# Shaping a minibinder around a methionine and its neighbours

Picture a methionine on a helix, its flexible, oily side chain surrounded by the groups of a small binding protein. It belongs to our target, 2-amino-4-hydroxy-6-hydroxymethyldihydropteridine pyrophosphokinase, a folate-pathway enzyme, here from Alphaproteobacteria.

The target sequence: MILLAFGANLTSVHGEPITVLEKALELMPSLGISVRRRSSWYRTPAITPYAQPPYVNGVAVVEAALPPVELLQMLHRIEAMFGRVRRVRWGERIIDIDLLDYDGLVVPPVGRRGADAGLGQLPLALPHPGIPDRGFVLVPLAEVAPEWRHPVTGQGPEELLQRLQAAQGIGALAGIEKITA

Our 93-residue starting minibinder: MAKILKQITVTVKNDGEDVTFKFQKVRFIDEDGEEKEAWRKGFGDSDSEEDYDNAYELLSEEKIRERIKRLIEKLKEFEFVEKIEVKEEEFEE

Every structure and binding outcome here is computed, not measured, and may be mistaken.

That methionine is target M81, and the binder's V19, F21, L75, F78 and F80 all touch it. Nearby on the target's helices lie the hydrophobic L27, L31 and M74 and the charged E26, E70 and R77, with a loop running from A65 to P67 alongside. Each mutant is made from, and compared with, the best design so far, which we call the incumbent.

## 1. K41I

With K41I, the modelled interaction gets far stronger. The lysine, on the binder's third strand, lies against target G32, whereas isoleucine reaches L31 and L66. A branched hydrocarbon probably suits these leucines better than a chain ending in a charge that needs water. This mutant becomes the incumbent.

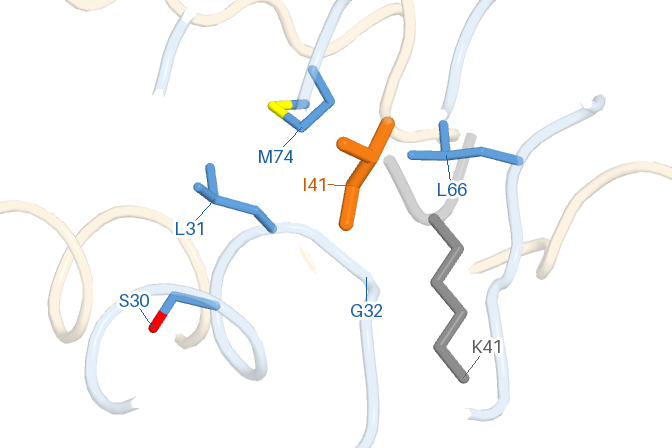
K41I near target L31, G32 and L66, with the old binder laid onto the new pose, the old side chain gray, the new one orange and target residues blue. Throughout, dashed lines are the polar contacts of just the one model drawn; the description keeps to bonds found in a majority of the models.

## 2. D15W

D15W leaves predicted binding about where it is. Neither aspartate nor tryptophan makes lasting contact with the target from this binder loop, so the large ring apparently has nothing to settle against. We keep D15.

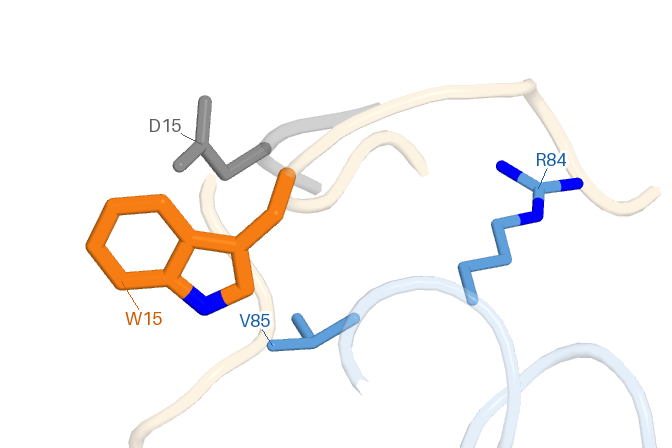
D15W shown with target R84 and V85.

## 3. F21K

F21K is far less likely to bind, by the model. On the binder's second strand, phenylalanine nestles against target L31, M74 and M81. With lysine, the model cannot place the binder reliably, so we have no new contacts to read. Presumably, losing the ring and pushing a charge into a hydrophobic patch is too costly. F21 stays.

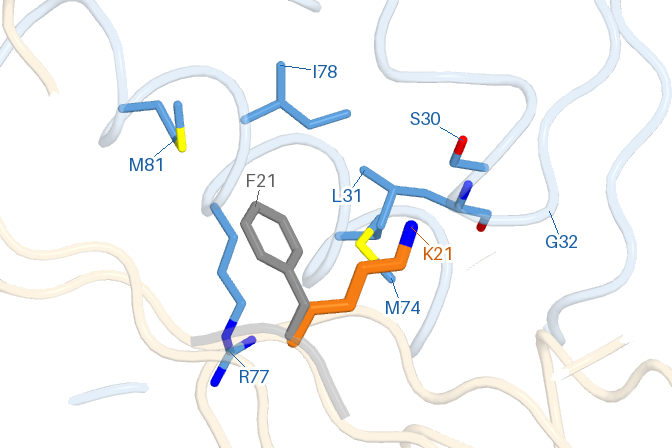
F21K laid onto the earlier design's pose, among target L31, M74, I78 and M81.

## 4. V12N

V12N underperforms in silico. Valine, on the binder's first strand, rests on target M81, while asparagine hydrogen-bonds to that residue's backbone. Binder V10 now touches M81, but binder K74 loses its salt bridge to target E26. The new hydrogen bond may not repay the loss of a nonpolar neighbour for the methionine, and we retain valine.

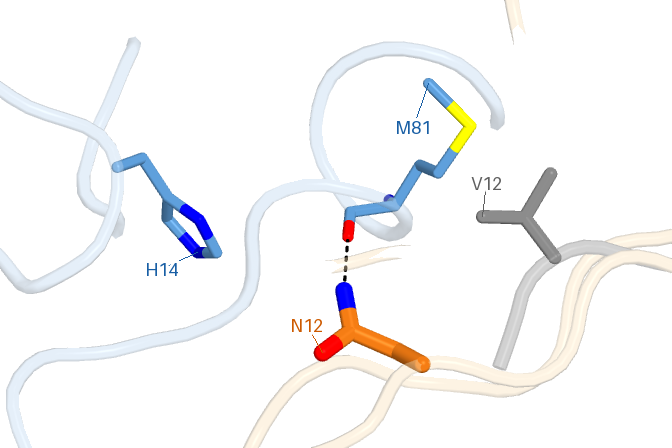
V12N beside target H14 and M81, with the old binder laid onto the new pose.

## 5. I41S

The modelled interaction gets much weaker with I41S. Serine only grazes target L31 and L66, the leucines that isoleucine covers, and binder F43 loses touch with target R77. Since both lysine and serine fare poorly here, the position seems to need hydrophobic bulk, and merely removing the charge is not enough. I41 remains.

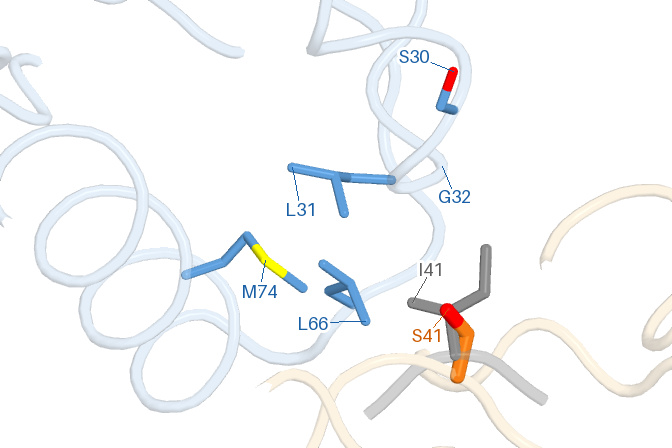
I41S with target L31, G32, L66 and M74.

## 6. E77G

E77G performs much like the incumbent in silico. This glutamate on the binder's helix sits near target E26, and glycine removes the like-charge pairing without making a steady contact itself. Binder F43 picks up target L66 and E70, while the binder's K74 loses its salt bridge to E26 and its F78 leaves M81. These changes may offset each other. We set the mutant aside.

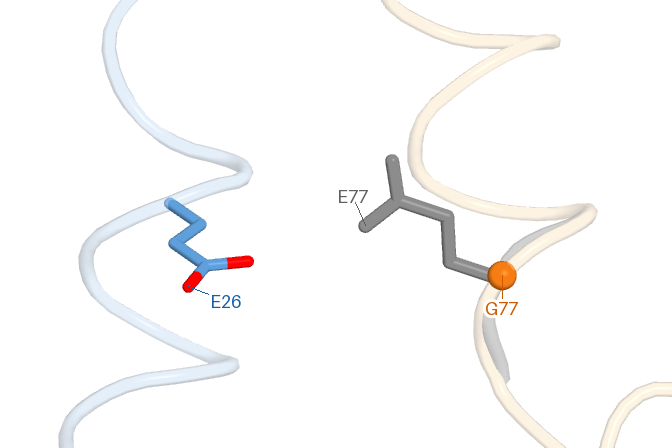
E77G opposite target E26.

## 7. R67T

By the model, R67T is about as likely to bind as the incumbent. Arginine and threonine both lean on target S30 from the binder's helix, suggesting that this contact needs neither length nor charge. Binder V12 slips off target M81 at no evident cost. R67 stays.

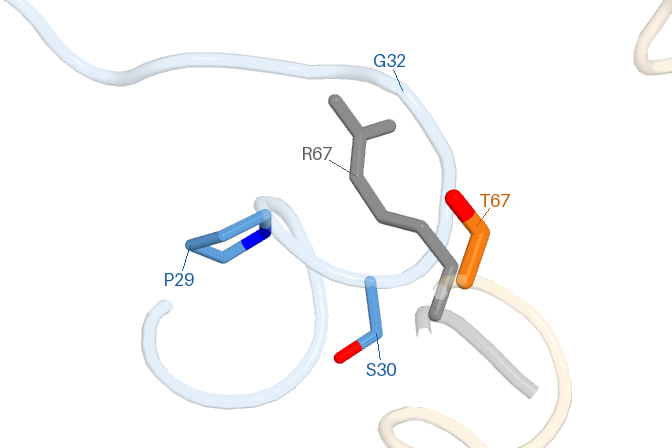
R67T near target P29, S30 and G32.

## 8. E77L

E77L makes no appreciable difference to predicted binding. Leucine removes the negative charge near target E26 but finds no lasting partner, and binder K74 again loses its salt bridge. With glycine and leucine both neutral, that apparent repulsion does not seem to be holding the design back. We keep E77.

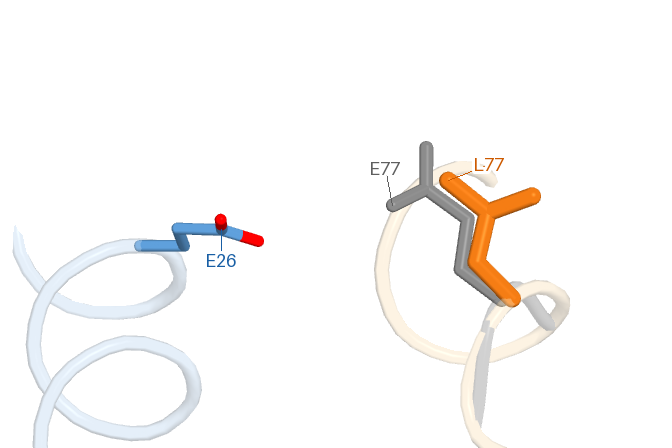
E77L opposite target E26.

## 9. G16Y

With G16Y, the modelled interaction holds level. Glycine makes no steady contact from this binder loop, while tyrosine reaches target G83 and R84. Extra contact is evidently no guarantee of gain, perhaps because it lies at the exposed rim of the site. The incumbent stands.

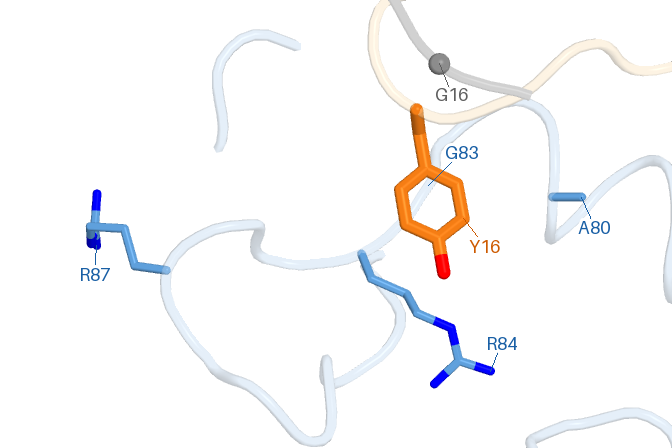
G16Y with target A80, G83, R84 and R87.

## 10. E57Y

E57Y is less likely to bind, by the model. The binder's loop glutamate touches target A65. Tyrosine adds G32, and binder R67 gains a hydrogen bond to the backbone of target P29. Next door, however, binder Y56 loses its packing against target P67 and E70, along with its hydrogen bond to E70. The new ring may pull its neighbour out of place, and we discard it.

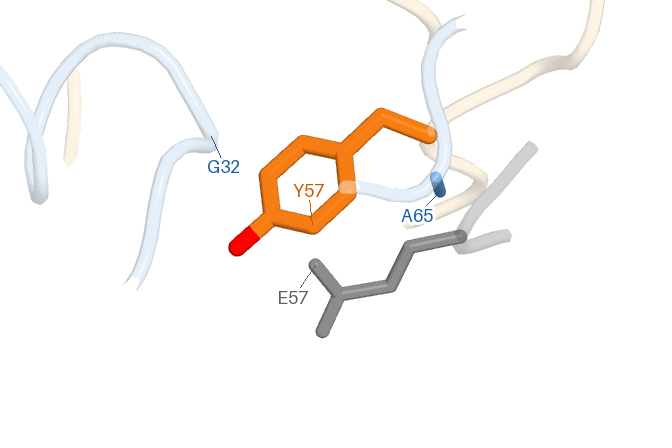
E57Y beside target G32 and A65.

## 11. V81A

V81A neither outperforms nor underperforms in silico. The binder's loop valine only brushes target M81, and alanine makes no steady contact. Nearby contacts reshuffle: binder F80 gains target L27 as binder L75 loses it, and binder F78 trades M81 for E26. The valine appears to contribute little, though it stays in the incumbent.

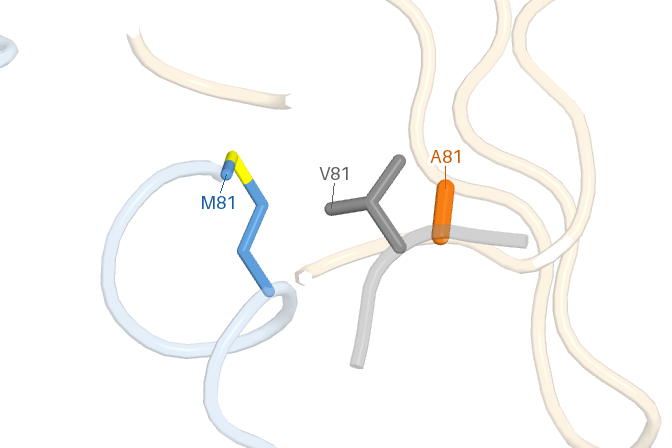
Binder V81A next to target M81.

## 12. E17Q/V19Y

The modelled interaction gets weaker with E17Q/V19Y. Binder loop position 17 has no steady contact either way. On the second strand, valine touches target R77, A80 and M81; tyrosine keeps the latter two and hydrogen-bonds to the A80 backbone. Meanwhile, binder F43 loses target M74 and R77, and takes up packing on E70 as binder Y56 gives it up. The larger ring may shift the fit, but this pair alone cannot assign the blame. Neither substitution is kept.

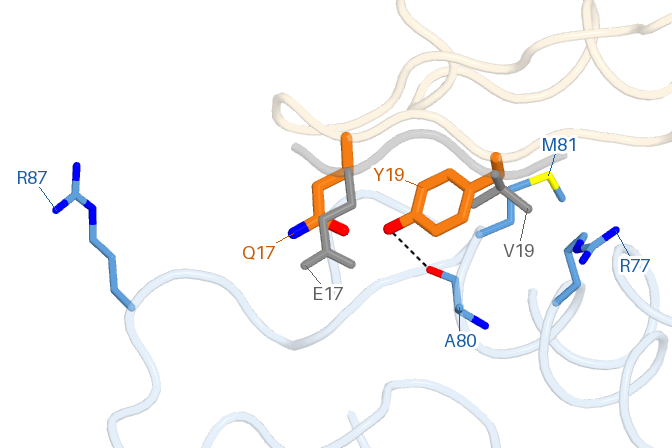
E17Q/V19Y with target R77, A80, M81 and R87.

## 13. E57K

E57K outperforms the incumbent in silico. Lysine keeps glutamate's contact with target A65 and adds a hydrogen bond between the two backbones. Binder R67 exchanges its packing on target S30 for a hydrogen bond to the P29 backbone, but that bond also appears with E57Y, so it is an unlikely explanation by itself. A slender, positive side chain may let the loop settle against A65 without dislodging binder Y56 as tyrosine does. E57K joins K41I in the incumbent.

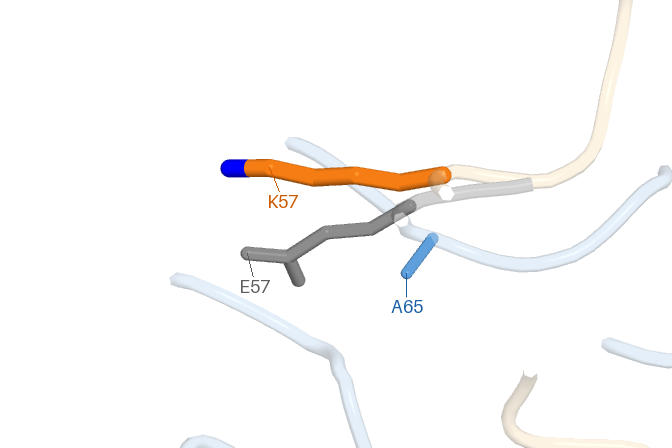
E57K beside target A65.

## 14. F43T

F43T leaves the modelled interaction essentially unchanged. From its binder loop, threonine still touches target Q73, M74 and R77, as phenylalanine does, and adds a hydrogen bond to Q73. Binder D45 forms a salt bridge with R77, while binder F21 loses contact with it. Polar bonds plausibly make up for the missing ring on this partly polar surface. We continue with F43.

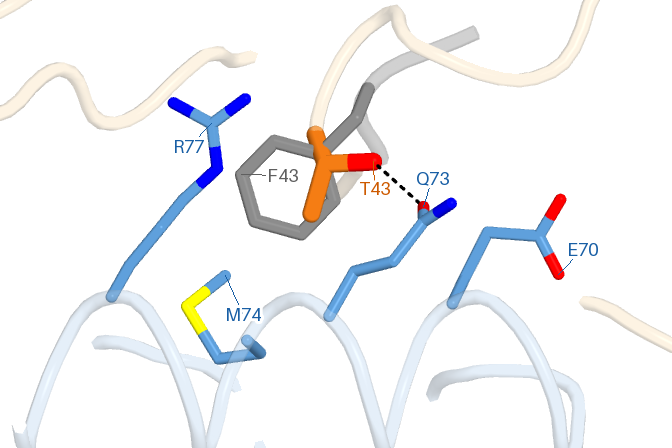
F43T facing target E70, Q73, M74 and R77.

## 15. E50S/A55Y

E50S/A55Y is more likely to bind, by the model. Both substitutions lie in a binder loop, and position 50 has no lasting target contact before or after. At 55, alanine reaches only target P67, whereas tyrosine spreads across P67, P68, Y102 and L105. Binder Y52 also gains P68. Aromatic rings sit well on prolines, making the tyrosine a plausible cause, although neither substitution is tested alone. Both enter the incumbent.

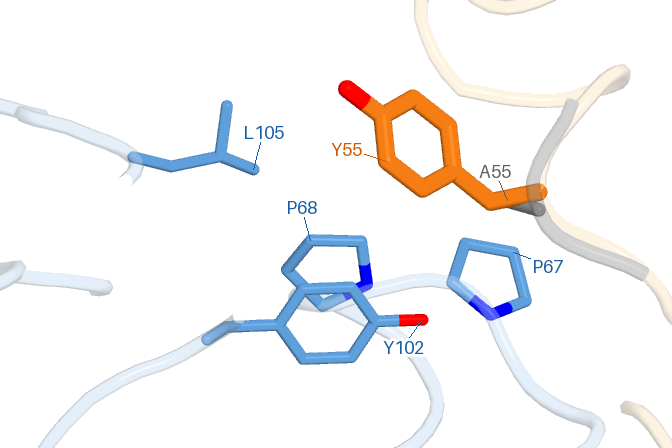
A55Y with target P67, P68, Y102 and L105.

## 16. Y55K/L71S

Y55K/L71S underperforms by a wide margin in silico. Lysine at binder position 55 keeps target P67 and Y102 but gives up P68 and L105. On the binder's helix, leucine packs against target S30 and L31 and shares a backbone hydrogen bond with S30; serine only skims L27, S30 and L31. Hydrophobic cover shrinks in separate places, and either loss could matter. Y55 and L71 remain.

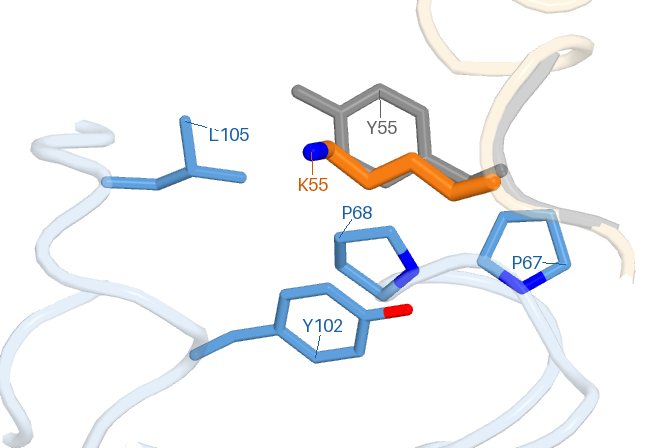
Y55K with target P67, P68, Y102 and L105.

## 17. E17Q

E17Q on its own barely moves predicted binding. The binder's glutamate has no steady partner, and glutamine just brushes target A80. This points to V19Y as the likelier problem in mutant 12, although the incumbent has changed since then. We leave E17 in place.

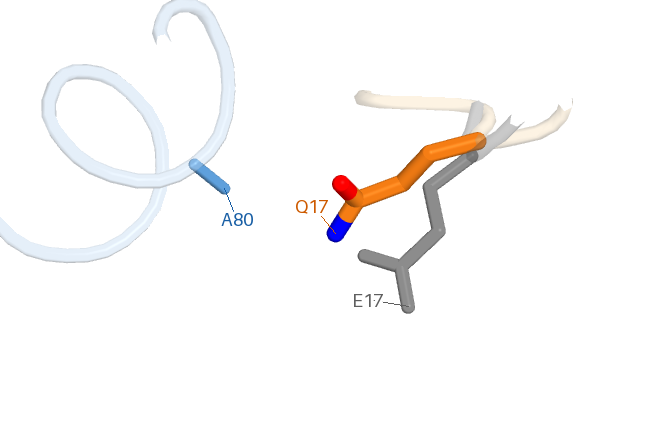
E17Q near target A80.

## 18. G42A/R67A

With G42A/R67A, the modelled interaction gets far weaker. Binder loop position 42 hardly meets the target either way, grazing L66 and E70 as glycine, and L66 and M74 as alanine. Position 67 still touches target S30. Farther off, binder F78 gains target F82, but binder N14 loses its hydrogen bond to the M81 backbone and binder T20 its bonds to R77.

The local contacts do not explain so large a drop. Since threonine is tolerated at 67, we might suspect that the loop needs glycine's backbone freedom at 42, but neither alanine is tested alone. Both are rejected.

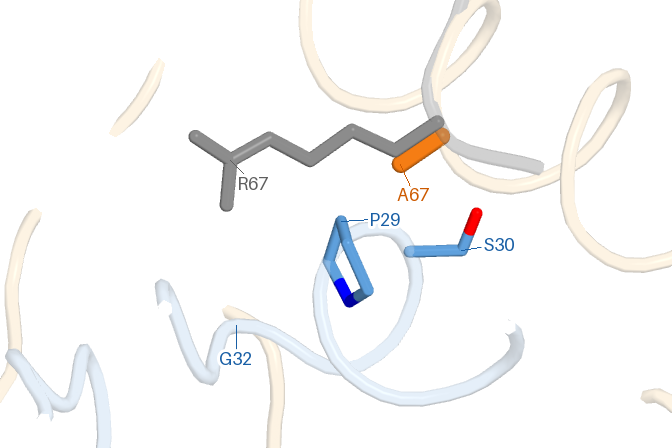
R67A near target P29, S30 and G32.

## What this target asks of a binder

The best design is mutant 15, carrying K41I/E50S/A55Y/E57K. It is far more likely to bind than the start, by the model, and its interface is predicted with confidence.

Its sequence: MAKILKQITVTVKNDGEDVTFKFQKVRFIDEDGEEKEAWRIGFGDSDSESDYDNYYKLLSEEKIRERIKRLIEKLKEFEFVEKIEVKEEEFEE

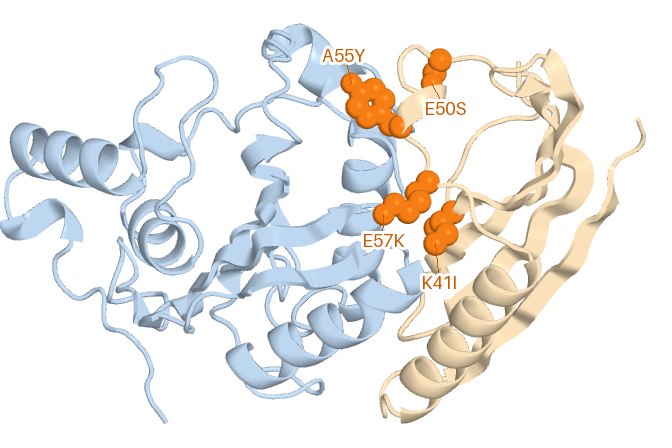
The final complex, with the target pale blue, the binder pale orange and side chains that differ from the start as orange spheres.

The predictions favor hydrophobic cover at the centre: a branched nonpolar side chain at binder position 41 against target L31 and L66, and phenylalanine at 21 against L31, M74 and M81. Valine is preferred to asparagine at binder 12 and probably to tyrosine at 19. The binder's L75, F78 and F80 complete the surround of M81, though they go untested.

Toward the target's prolines, the predictions favor lysine at binder 57 beside A65, with binder Y56 left on P67 and E70. An aromatic ring at 55 and leucine at 71 also look desirable, on the evidence of paired substitutions. Position 43 accepts phenylalanine or threonine, while the single substitutions at binder positions 15, 16, 17, 67, 77 and 81 bring no predicted gain.

What to avoid, by the model, is lysine at binder 21, lysine or serine at 41, tyrosine at 57 and, more tentatively, replacing glycine at 42. Above all, the predictions favor side chains that cover the target's nonpolar patches without displacing their own neighbours.